Student: How does an antibody grip a site where greasy side chains sit among charged ones? The target is a recombinase domain-containing protein from Flavobacteriaceae, and the binder is an Fv, numbered sequentially along each chain.

Target: MKKLLRRDYIADVQRKLAVAGVTSRKGTPYSDKMISHVFNGRYQNPRIEKAILDVYLERKKAAEKDLKYKNKVLGIGTED

Starting Fv: VH: DVQLVESGGGLVQPGGSLRLSCTVSGISIDYYLYTWVRQAPGKGLEYIGYIYDERYTEYADSVKGRFTISKDTSKNTVYLQMNSLRAEDTAVYYCARSGVFEPSLELWGQGTLVTVSS VL: DIQMTQSPSTLSASVGDRVTITCQSSQNVDKSYNVSWYQQKPGKAPKLLIYWADKLQSGVPSRFSGSGSGTEFTLTISSLQPDDFATYYCAGTDFGSEMTFGQGTKLEIK

Here is the predicted structure of the unmutated complex.
Amino acid sequence: MKKLLRRDYIADVQRKLAVAGVTSRKGTPYSDKMISHVFNGRYQNPRIEKAILDVYLERKKAAEKDLKYKNKVLGIGTED
Amino acid sequence: DVQLVESGGGLVQPGGSLRLSCTVSGISIDYYLYTWVRQAPGKGLEYIGYIYDERYTEYADSVKGRFTISKDTSKNTVYLQMNSLRAEDTAVYYCARSGVFEPSLELWGQGTLVTVSS
Amino acid sequence: DIQMTQSPSTLSASVGDRVTITCQSSQNVDKSYNVSWYQQKPGKAPKLLIYWADKLQSGVPSRFSGSGSGTEFTLTISSLQPDDFATYYCAGTDFGSEMTFGQGTKLEIK
């Protein structure tokens, strides 16, 4: 999971949360630090957790599709 | 307080269809991956497939094209639709839930028996 | 596709014995690959014991431990108790991918 969720994953998570209308109790966006803490297991927040999983699965499926294309066109193996 | 309960198992003829249910209590199924695992009598565990949502599902080659996993969040239930059943599909079917960010199957139901026989 | 080969198939031991069960992956795997261990008793669902190769699941007795990296992974029970006679499975997966189970090790009372 960490390999596909590099430093830039937080921006994608913030976009997912914004689209879903997910905010803190005060109605403000969650901080980047809060998202990092939830990912690292410091805090439990199901809506942030779902947004992180959404980003991970999107990146994983995109990487798999790209590898299939390279294998079809270039004869390169399926290993990442 | 999170529990998974499978239902819908029974006797079915070869070529038939059956839908299994995994009803979850204590948490919304919207937040997790759910996995189906089966075990033929006297045999080991066999992965069937998982669902996160309609965009992200995966199936073992042995069942791909015959089995479909779906979620109904309004009933908090995961389904396994089994079509074109064969004798080798006879097994206890378990549903299981992964951890939040780790794929181990930390919660299991008690299983439901499917028997495919004339 | 990664296969998990488990050994031995059957293991006979006495209460108080130290036992080791081995699981071997068909390819070298890194720390992003989750190797887990499950205990199953007849007529019951499997129970998670160990995840991430060496992490003890909450509520599992400390006599269970896991280790390994690369291609070889082990489950160790430091002192067998009567409750430990069961079948043990290893499994491996990368999150969002298929899970592969070992064929199982039946641990029997000698």

Tutor: It has to cover nonpolar surface without stranding charges away from water. The mostly helical site sets Phe39, Pro46, Ile52, Leu53 and Leu57 among Glu49, Lys50 and Asp54. All structures and outcomes here are computed predictions, plausible but unconfirmed by measurement.

Student: The first step is VL Ser32Glu + Gly96Leu. Ser32 has no steady contact, and Gly96 grazes target Leu57, Lys60 and Lys61. What happens?

Tutor: The pair is predicted to strengthen binding and becomes the running best. Glu32 brushes target Lys2, while Leu96 finds no stable partner. The pose shifts, giving up hydrogen bonds to target Lys50 but separating VH Asp53 from target Asp54. Relief of that repulsion may help, though neither mutation can be credited alone.

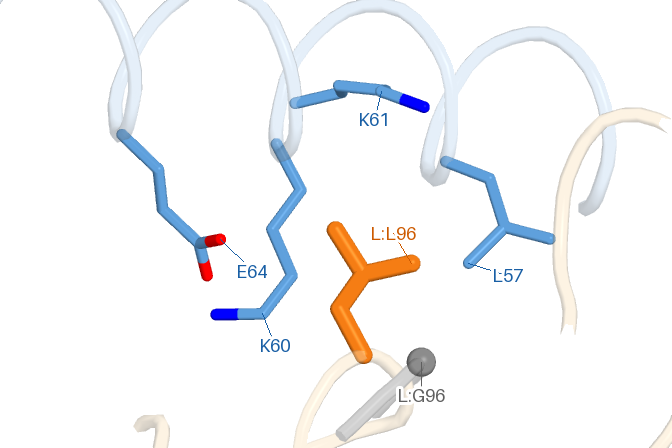
VL Gly96Leu near target Leu57, Lys60 and Lys61, with the old binder laid onto the new pose; close-ups show old side chains gray, new ones orange and target residues blue. Here and below, any dashes link polar atoms that lie close in one sampled model; the text goes by what most predictions agree on, which may be fewer bonds.

Student: What about VH Glu102Arg, in CDR-H3, where the glutamate has no lasting contact?

Tutor: It is predicted to be advantageous, and we carry it forward. Arg102 hydrogen-bonds to the backbone of target Gly41 and Arg42, and VH Phe101 gains a backbone hydrogen bond to target Glu49. Arginine can donate to carbonyls, but simply removing an acid near Glu49 may also matter.

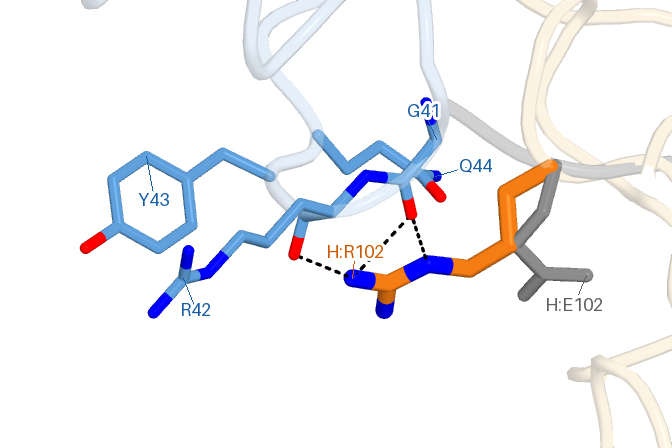
VH Glu102Arg beside target Gly41, Arg42 and Gln44, with the old binder laid onto the new pose.

Student: Next is VH Tyr32Leu + Val100Lys. Tyr32 rests on target Pro46; Val100 touches target Leu53 and hydrogen-bonds to Glu49 through its backbone.

Tutor: These are predicted to be severely damaging and are dropped. The model cannot place the binder reliably, so there are no contacts to interpret. Lysine beside Leu53 might bury a charge, but that is conjecture.

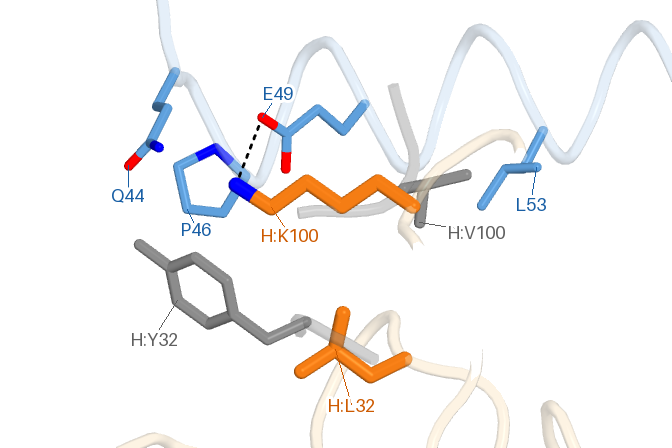
VH Tyr32Leu + Val100Lys with target Pro46, Glu49 and Leu53.

Student: And VH Tyr32His + Tyr56Glu with VL Glu32Tyr? VH Tyr32 touches target Pro46, VH Tyr56 covers target Leu53, Tyr56 and Leu57, and VL Glu32 grazes target Lys2.

Tutor: The combination is predicted to weaken binding, so the running best stands. His32 keeps Pro46, VL Tyr32 skims target Asn40, and Glu56 forms a salt bridge with target Lys60. An exposed ion pair may be poor payment for lost nonpolar cover, and VH Phe101 also loses its backbone bond.

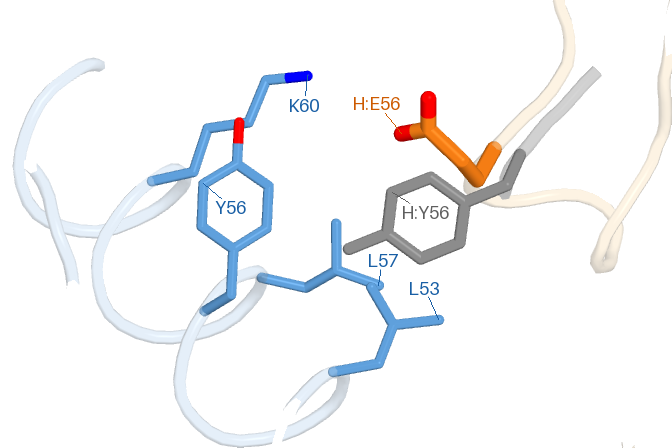
VH Tyr56Glu with target Leu53, Tyr56, Leu57 and Lys60.

Student: What does VH Tyr52Gly do? That CDR-H2 ring lies against target Leu53.

Tutor: It is predicted to be damaging and is not kept. Glycine makes no steady contact, VH Tyr56 leaves target Tyr56, and the Phe101 backbone bond goes. The ring probably supports its neighbours as well as covering Leu53.

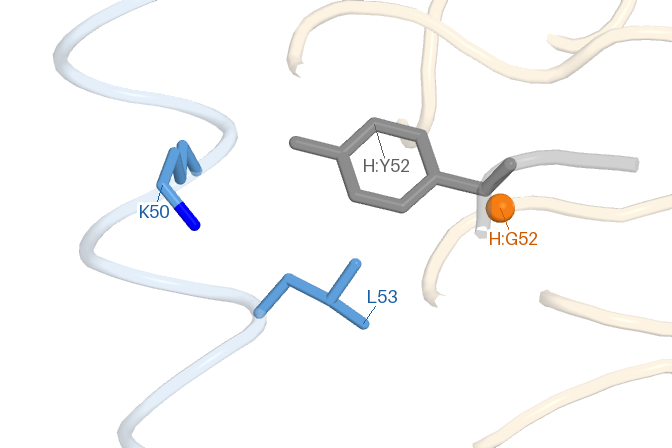
VH Tyr52Gly near target Lys50 and Leu53.

Student: In the running best, VL Leu96 has settled against target Tyr56. How does Leu96Val fare?

Tutor: It is predicted to weaken binding greatly, so leucine stays. Valine loses Tyr56, VH Phe101 and VL Phe95 come away from target Lys2, and the Phe101 backbone bond disappears. A shorter side chain, branched nearer the backbone, may both fall short and reshape CDR-L3.

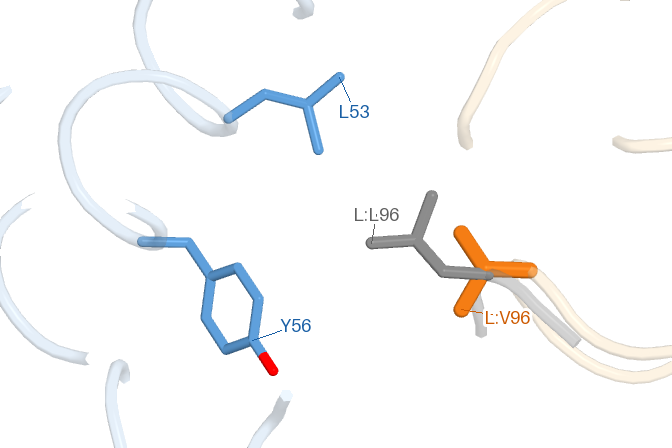
VL Leu96Val near target Leu53 and Tyr56.

Student: Now VH Arg102His + Glu106Leu with VL Phe95Leu. Arg102 bonds to the target's Gly41 and Arg42 backbone, Glu106 bonds to its Gln44, and Phe95 touches its Met1, Lys2 and Tyr56.

Tutor: The set is predicted to be damaging, and we leave it. His102 and Leu106 hold nothing steadily, while Leu95 retains only Tyr56. The pose moves, and VH Tyr32 and Tyr52 gain hydrogen bonds, which apparently cannot offset the lost bonds and packing.

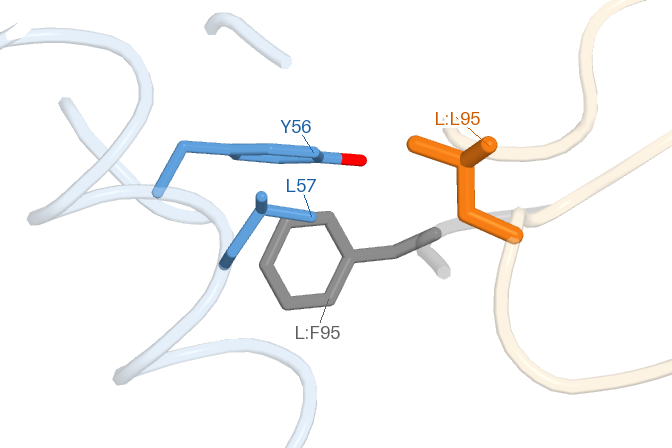
VL Phe95Leu with target Tyr56 and Leu57, the old binder laid onto the new pose.

Student: What about VH Tyr32Leu + Gly99Leu? Tyr32 sits on target Pro46, and Gly99 only skims target Gln44 and Glu49.

Tutor: Together they are predicted to weaken binding sharply and are discarded. Leu99 meets Gln44, but Leu32 slips off Pro46, and VH Val100 and Phe101 both lose their backbone bonds to Glu49. Perhaps this pairing pushes CDR-H3 out of position.

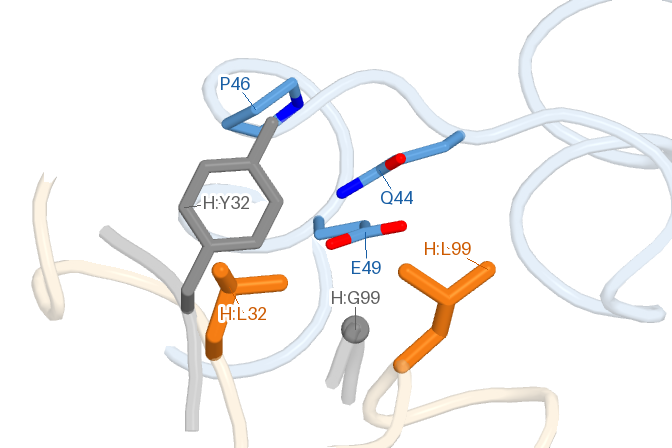
VH Tyr32Leu + Gly99Leu with target Gln44, Pro46 and Glu49.

Student: Then VH Val100Leu + Phe101Tyr. Both bond to target Glu49 through their backbones. Val100 touches target Leu53, and Phe101 nestles among target Lys2, Phe39, Glu49, Ile52 and Leu53.

Tutor: The pair is predicted to be highly damaging and goes no further. Leu100 touches Glu49 and Leu53, while Tyr101 keeps Phe39, Glu49 and Ile52 and reaches Met1 and Val38. However, the backbone bonds vanish, as does VH Arg55's salt bridge to target Asp54. Extra bulk, or a hydroxyl in a greasy pocket, may unseat the loop.

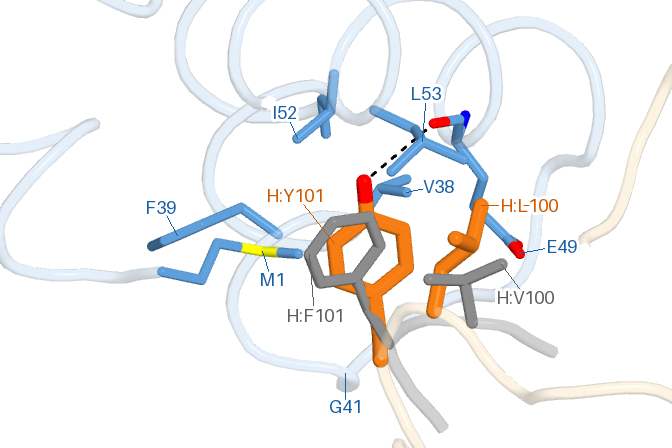
VH Val100Leu + Phe101Tyr among target Val38, Phe39, Glu49, Ile52 and Leu53.

Student: How about VH Tyr56Val + Gly99Tyr? Tyr56 spans target Leu53, Tyr56 and Leu57, while Gly99 hardly meets target Gln44 and Glu49.

Tutor: This step is predicted to strengthen binding, giving a new running best. Val56 keeps Leu57, and Tyr99 lies across Gln44, Pro46 and Glu49, although VH Arg102 loses its bonds to the target backbone. A flat ring suits proline and polar neighbours, so it plausibly fills unused space, but the two mutations are not separated.

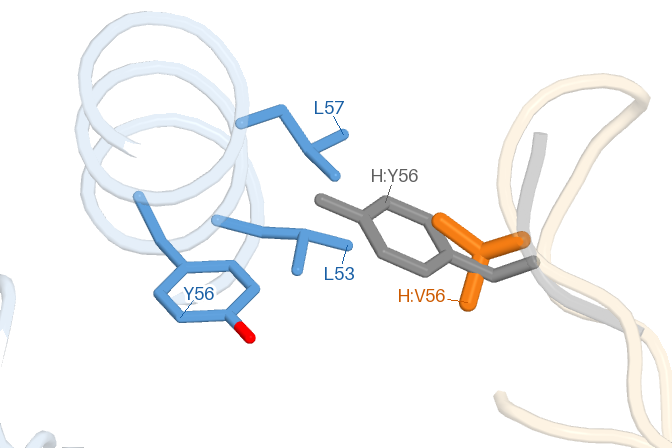
VH Tyr56Val with target Leu53, Tyr56 and Leu57.

Student: Next, VH Tyr32Leu + Phe101Met. Tyr32 still touches target Pro46, and Phe101 sits among target Lys2, Phe39, Glu49 and Ile52.

Tutor: They are predicted to be tolerated, with no clear gain, so neither is adopted. Leu32 holds Pro46. Met101 preserves those pocket contacts and the backbone bond, and adds Val38. Flexible, nonpolar methionine seems able to replace the ring. Leu32 is evidently acceptable here, which cautions against blaming it alone earlier.

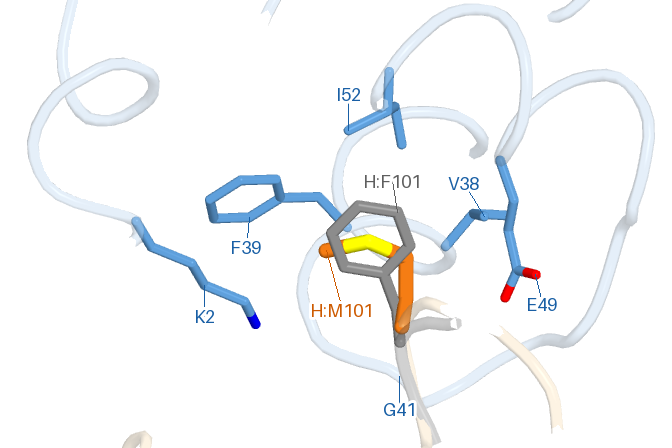
VH Phe101Met among target Lys2, Val38, Phe39, Glu49 and Ile52.

Student: And VH Tyr32Phe + Val56Leu, where the old residues touch target Pro46 and Leu57 respectively?

Tutor: Predicted binding is about unchanged, and the running best stays. Phe32 keeps Pro46, suggesting that the hydroxyl is dispensable. Leu56 trades Leu57 for target Leu53, apparently one greasy contact for an equivalent one.

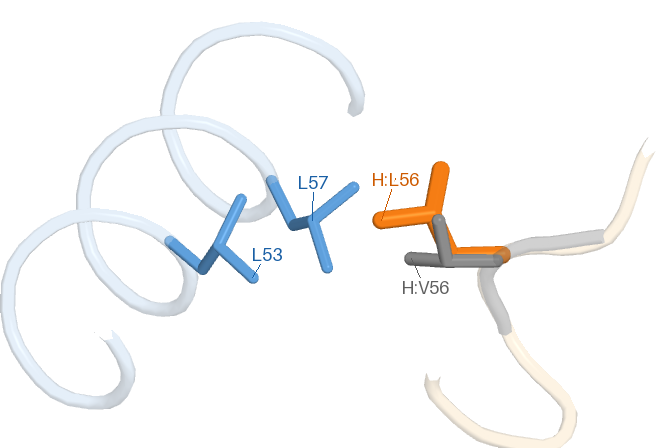
VH Val56Leu with target Leu53 and Leu57.

Student: What of VH Ile29Val + Tyr34Arg + Arg102Ser? Ile29 and Tyr34 lack steady contacts; Arg102 now leans on target Gln44 and hydrogen-bonds to it.

Tutor: The trio is predicted to be advantageous and becomes the running best. Val29 brushes target Arg47, Arg34 has no steady partner, and Ser102 lightly meets target Gly41, Gln44 and Glu49. VH Arg55 is no longer close to target Lys50, possibly easing repulsion. Otherwise the contacts leave the gain unexplained.

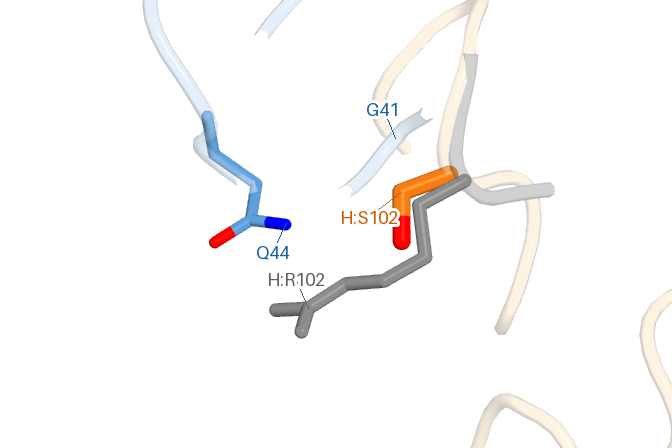
VH Arg102Ser near target Gly41 and Gln44.

Student: Now VH Arg55Trp + Tyr99Lys. Arg55 pairs with target Asp54 and touches Leu57; Tyr99 covers target Gln44, Pro46 and Glu49.

Tutor: Predicted binding weakens greatly, and the running best holds. Trp55 rests on target Lys61, without the salt bridge. Lys99 keeps only Gln44 and does not pair with Glu49, while VH Val100 loses its backbone bond. Losing the ion pair, the ring's cover, or both could be responsible.

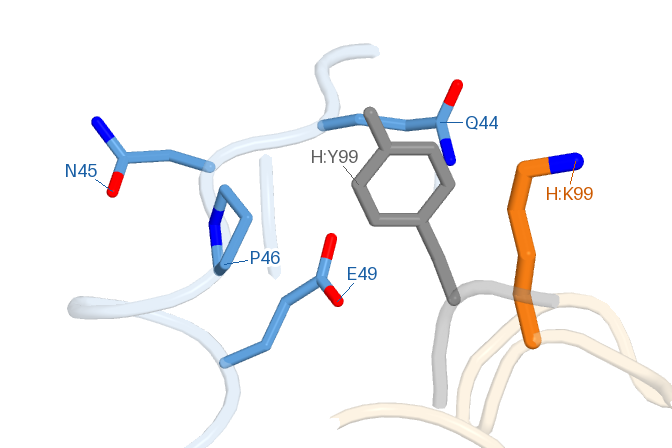
VH Tyr99Lys with target Gln44, Pro46 and Glu49.

Student: What about VH Tyr99Asp + Phe101Trp with VL Leu96Ala? Tyr99 lies over target Gln44, Pro46 and Glu49, Phe101 fills the pocket by target Phe39 and Ile52, and Leu96 now just grazes target Leu53 and Tyr56.

Tutor: They are predicted to be very damaging and are set aside. No dependable pose emerges. Aspartate could repel Glu49, tryptophan could overfill the pocket, and alanine could remove support, but these remain guesses.

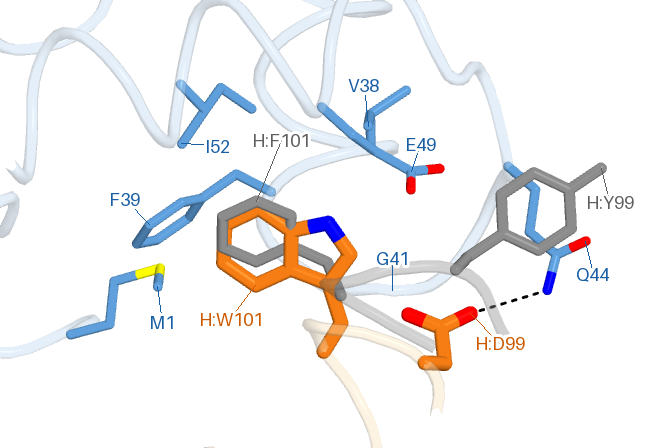
VH Tyr99Asp + Phe101Trp with target Phe39, Gln44, Glu49 and Ile52.

Student: And VH Tyr32Asn + Tyr99Arg? Both rings touch target Pro46, with Tyr99 also on Gln44 and Glu49.

Tutor: This pair is predicted to weaken binding substantially and is not retained. Asn32 only skims Gln44. Arg99 touches Gln44 and bonds to the target's Gly41 backbone, but both positions abandon Pro46, and VH Val100 loses its backbone bond. The new polar contact seems a poor substitute for covering the proline.

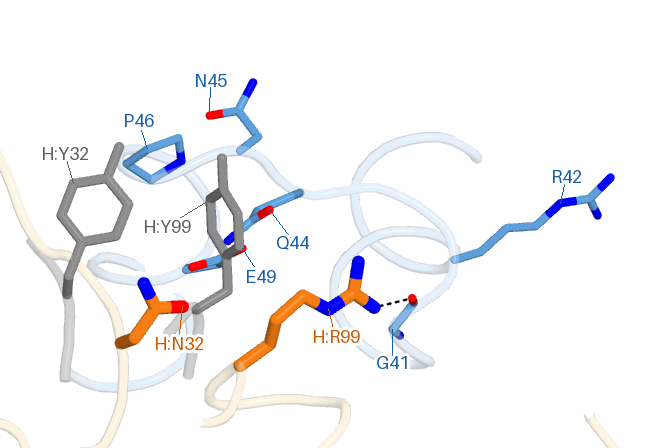
VH Tyr32Asn + Tyr99Arg with target Gly41, Gln44, Pro46 and Glu49.

Student: What does VH Tyr52Leu do, given that the tyrosine rests on target Leu53?

Tutor: It is predicted to be strongly damaging, so tyrosine remains. Leu52 still touches Leu53, yet VH Tyr31 loses target Pro46 and Arg47. As with glycine, contacts suffer elsewhere, suggesting that this ring helps position the neighbouring loops.

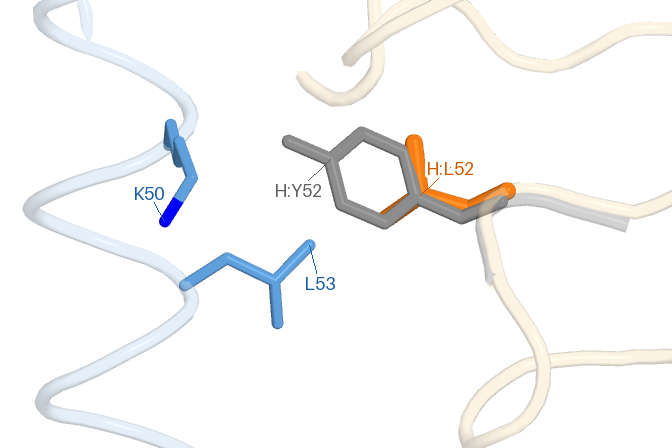
VH Tyr52Leu near target Lys50 and Leu53.

Student: Which design is best overall?

Tutor: The one carrying VH Ile29Val + Tyr34Arg + Tyr56Val + Gly99Tyr + Glu102Ser and VL Ser32Glu + Gly96Leu. It is predicted to bind far more strongly than the start, with a confidently modelled interface.

Final Fv: VH: DVQLVESGGGLVQPGGSLRLSCTVSGISVDYYLRTWVRQAPGKGLEYIGYIYDERVTEYADSVKGRFTISKDTSKNTVYLQMNSLRAEDTAVYYCARSYVFSPSLELWGQGTLVTVSS VL: DIQMTQSPSTLSASVGDRVTITCQSSQNVDKEYNVSWYQQKPGKAPKLLIYWADKLQSGVPSRFSGSGSGTEFTLTISSLQPDDFATYYCAGTDFLSEMTFGQGTKLEIK

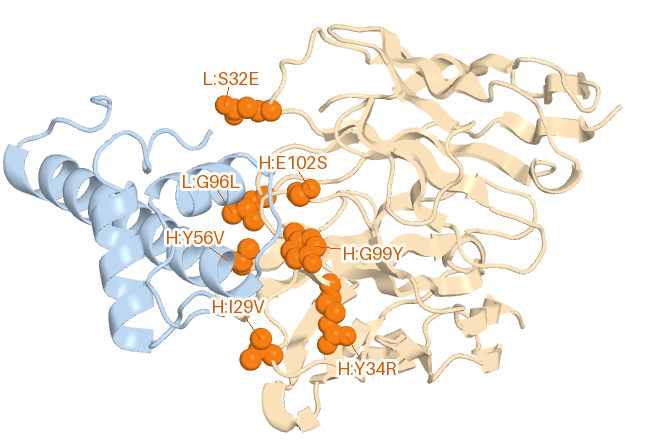
The whole final complex, with the target pale blue, the binder pale orange and side chains that differ from the start as orange spheres.

Student: So what does this target want from a binder?

Tutor: The predictions favor CDR-H3 seated on target Glu49 through the backbones of VH Val100 and Phe101, with phenylalanine or methionine at 101 against target Phe39 and Ile52. They favor covering target Pro46 with VH Tyr31, Tyr99 and a ring or leucine at VH 32.

Along the helix, they favor VH Tyr52 on target Leu53, VH Arg55 paired with target Asp54, and a nonpolar residue at VH 56. VL Phe95 covers target Lys2 and Tyr56, with leucine preferred beside it at VL 96. Arginine or serine appears to suit VH 102 better than glutamate.

The clearest things to avoid are shrinking VH Tyr52 or VL Leu96, since those mutations stand alone. Evidence from combinations also argues against charges at VH 99 or 100, larger rings at VH 101, and giving up nonpolar cover for an exposed polar contact.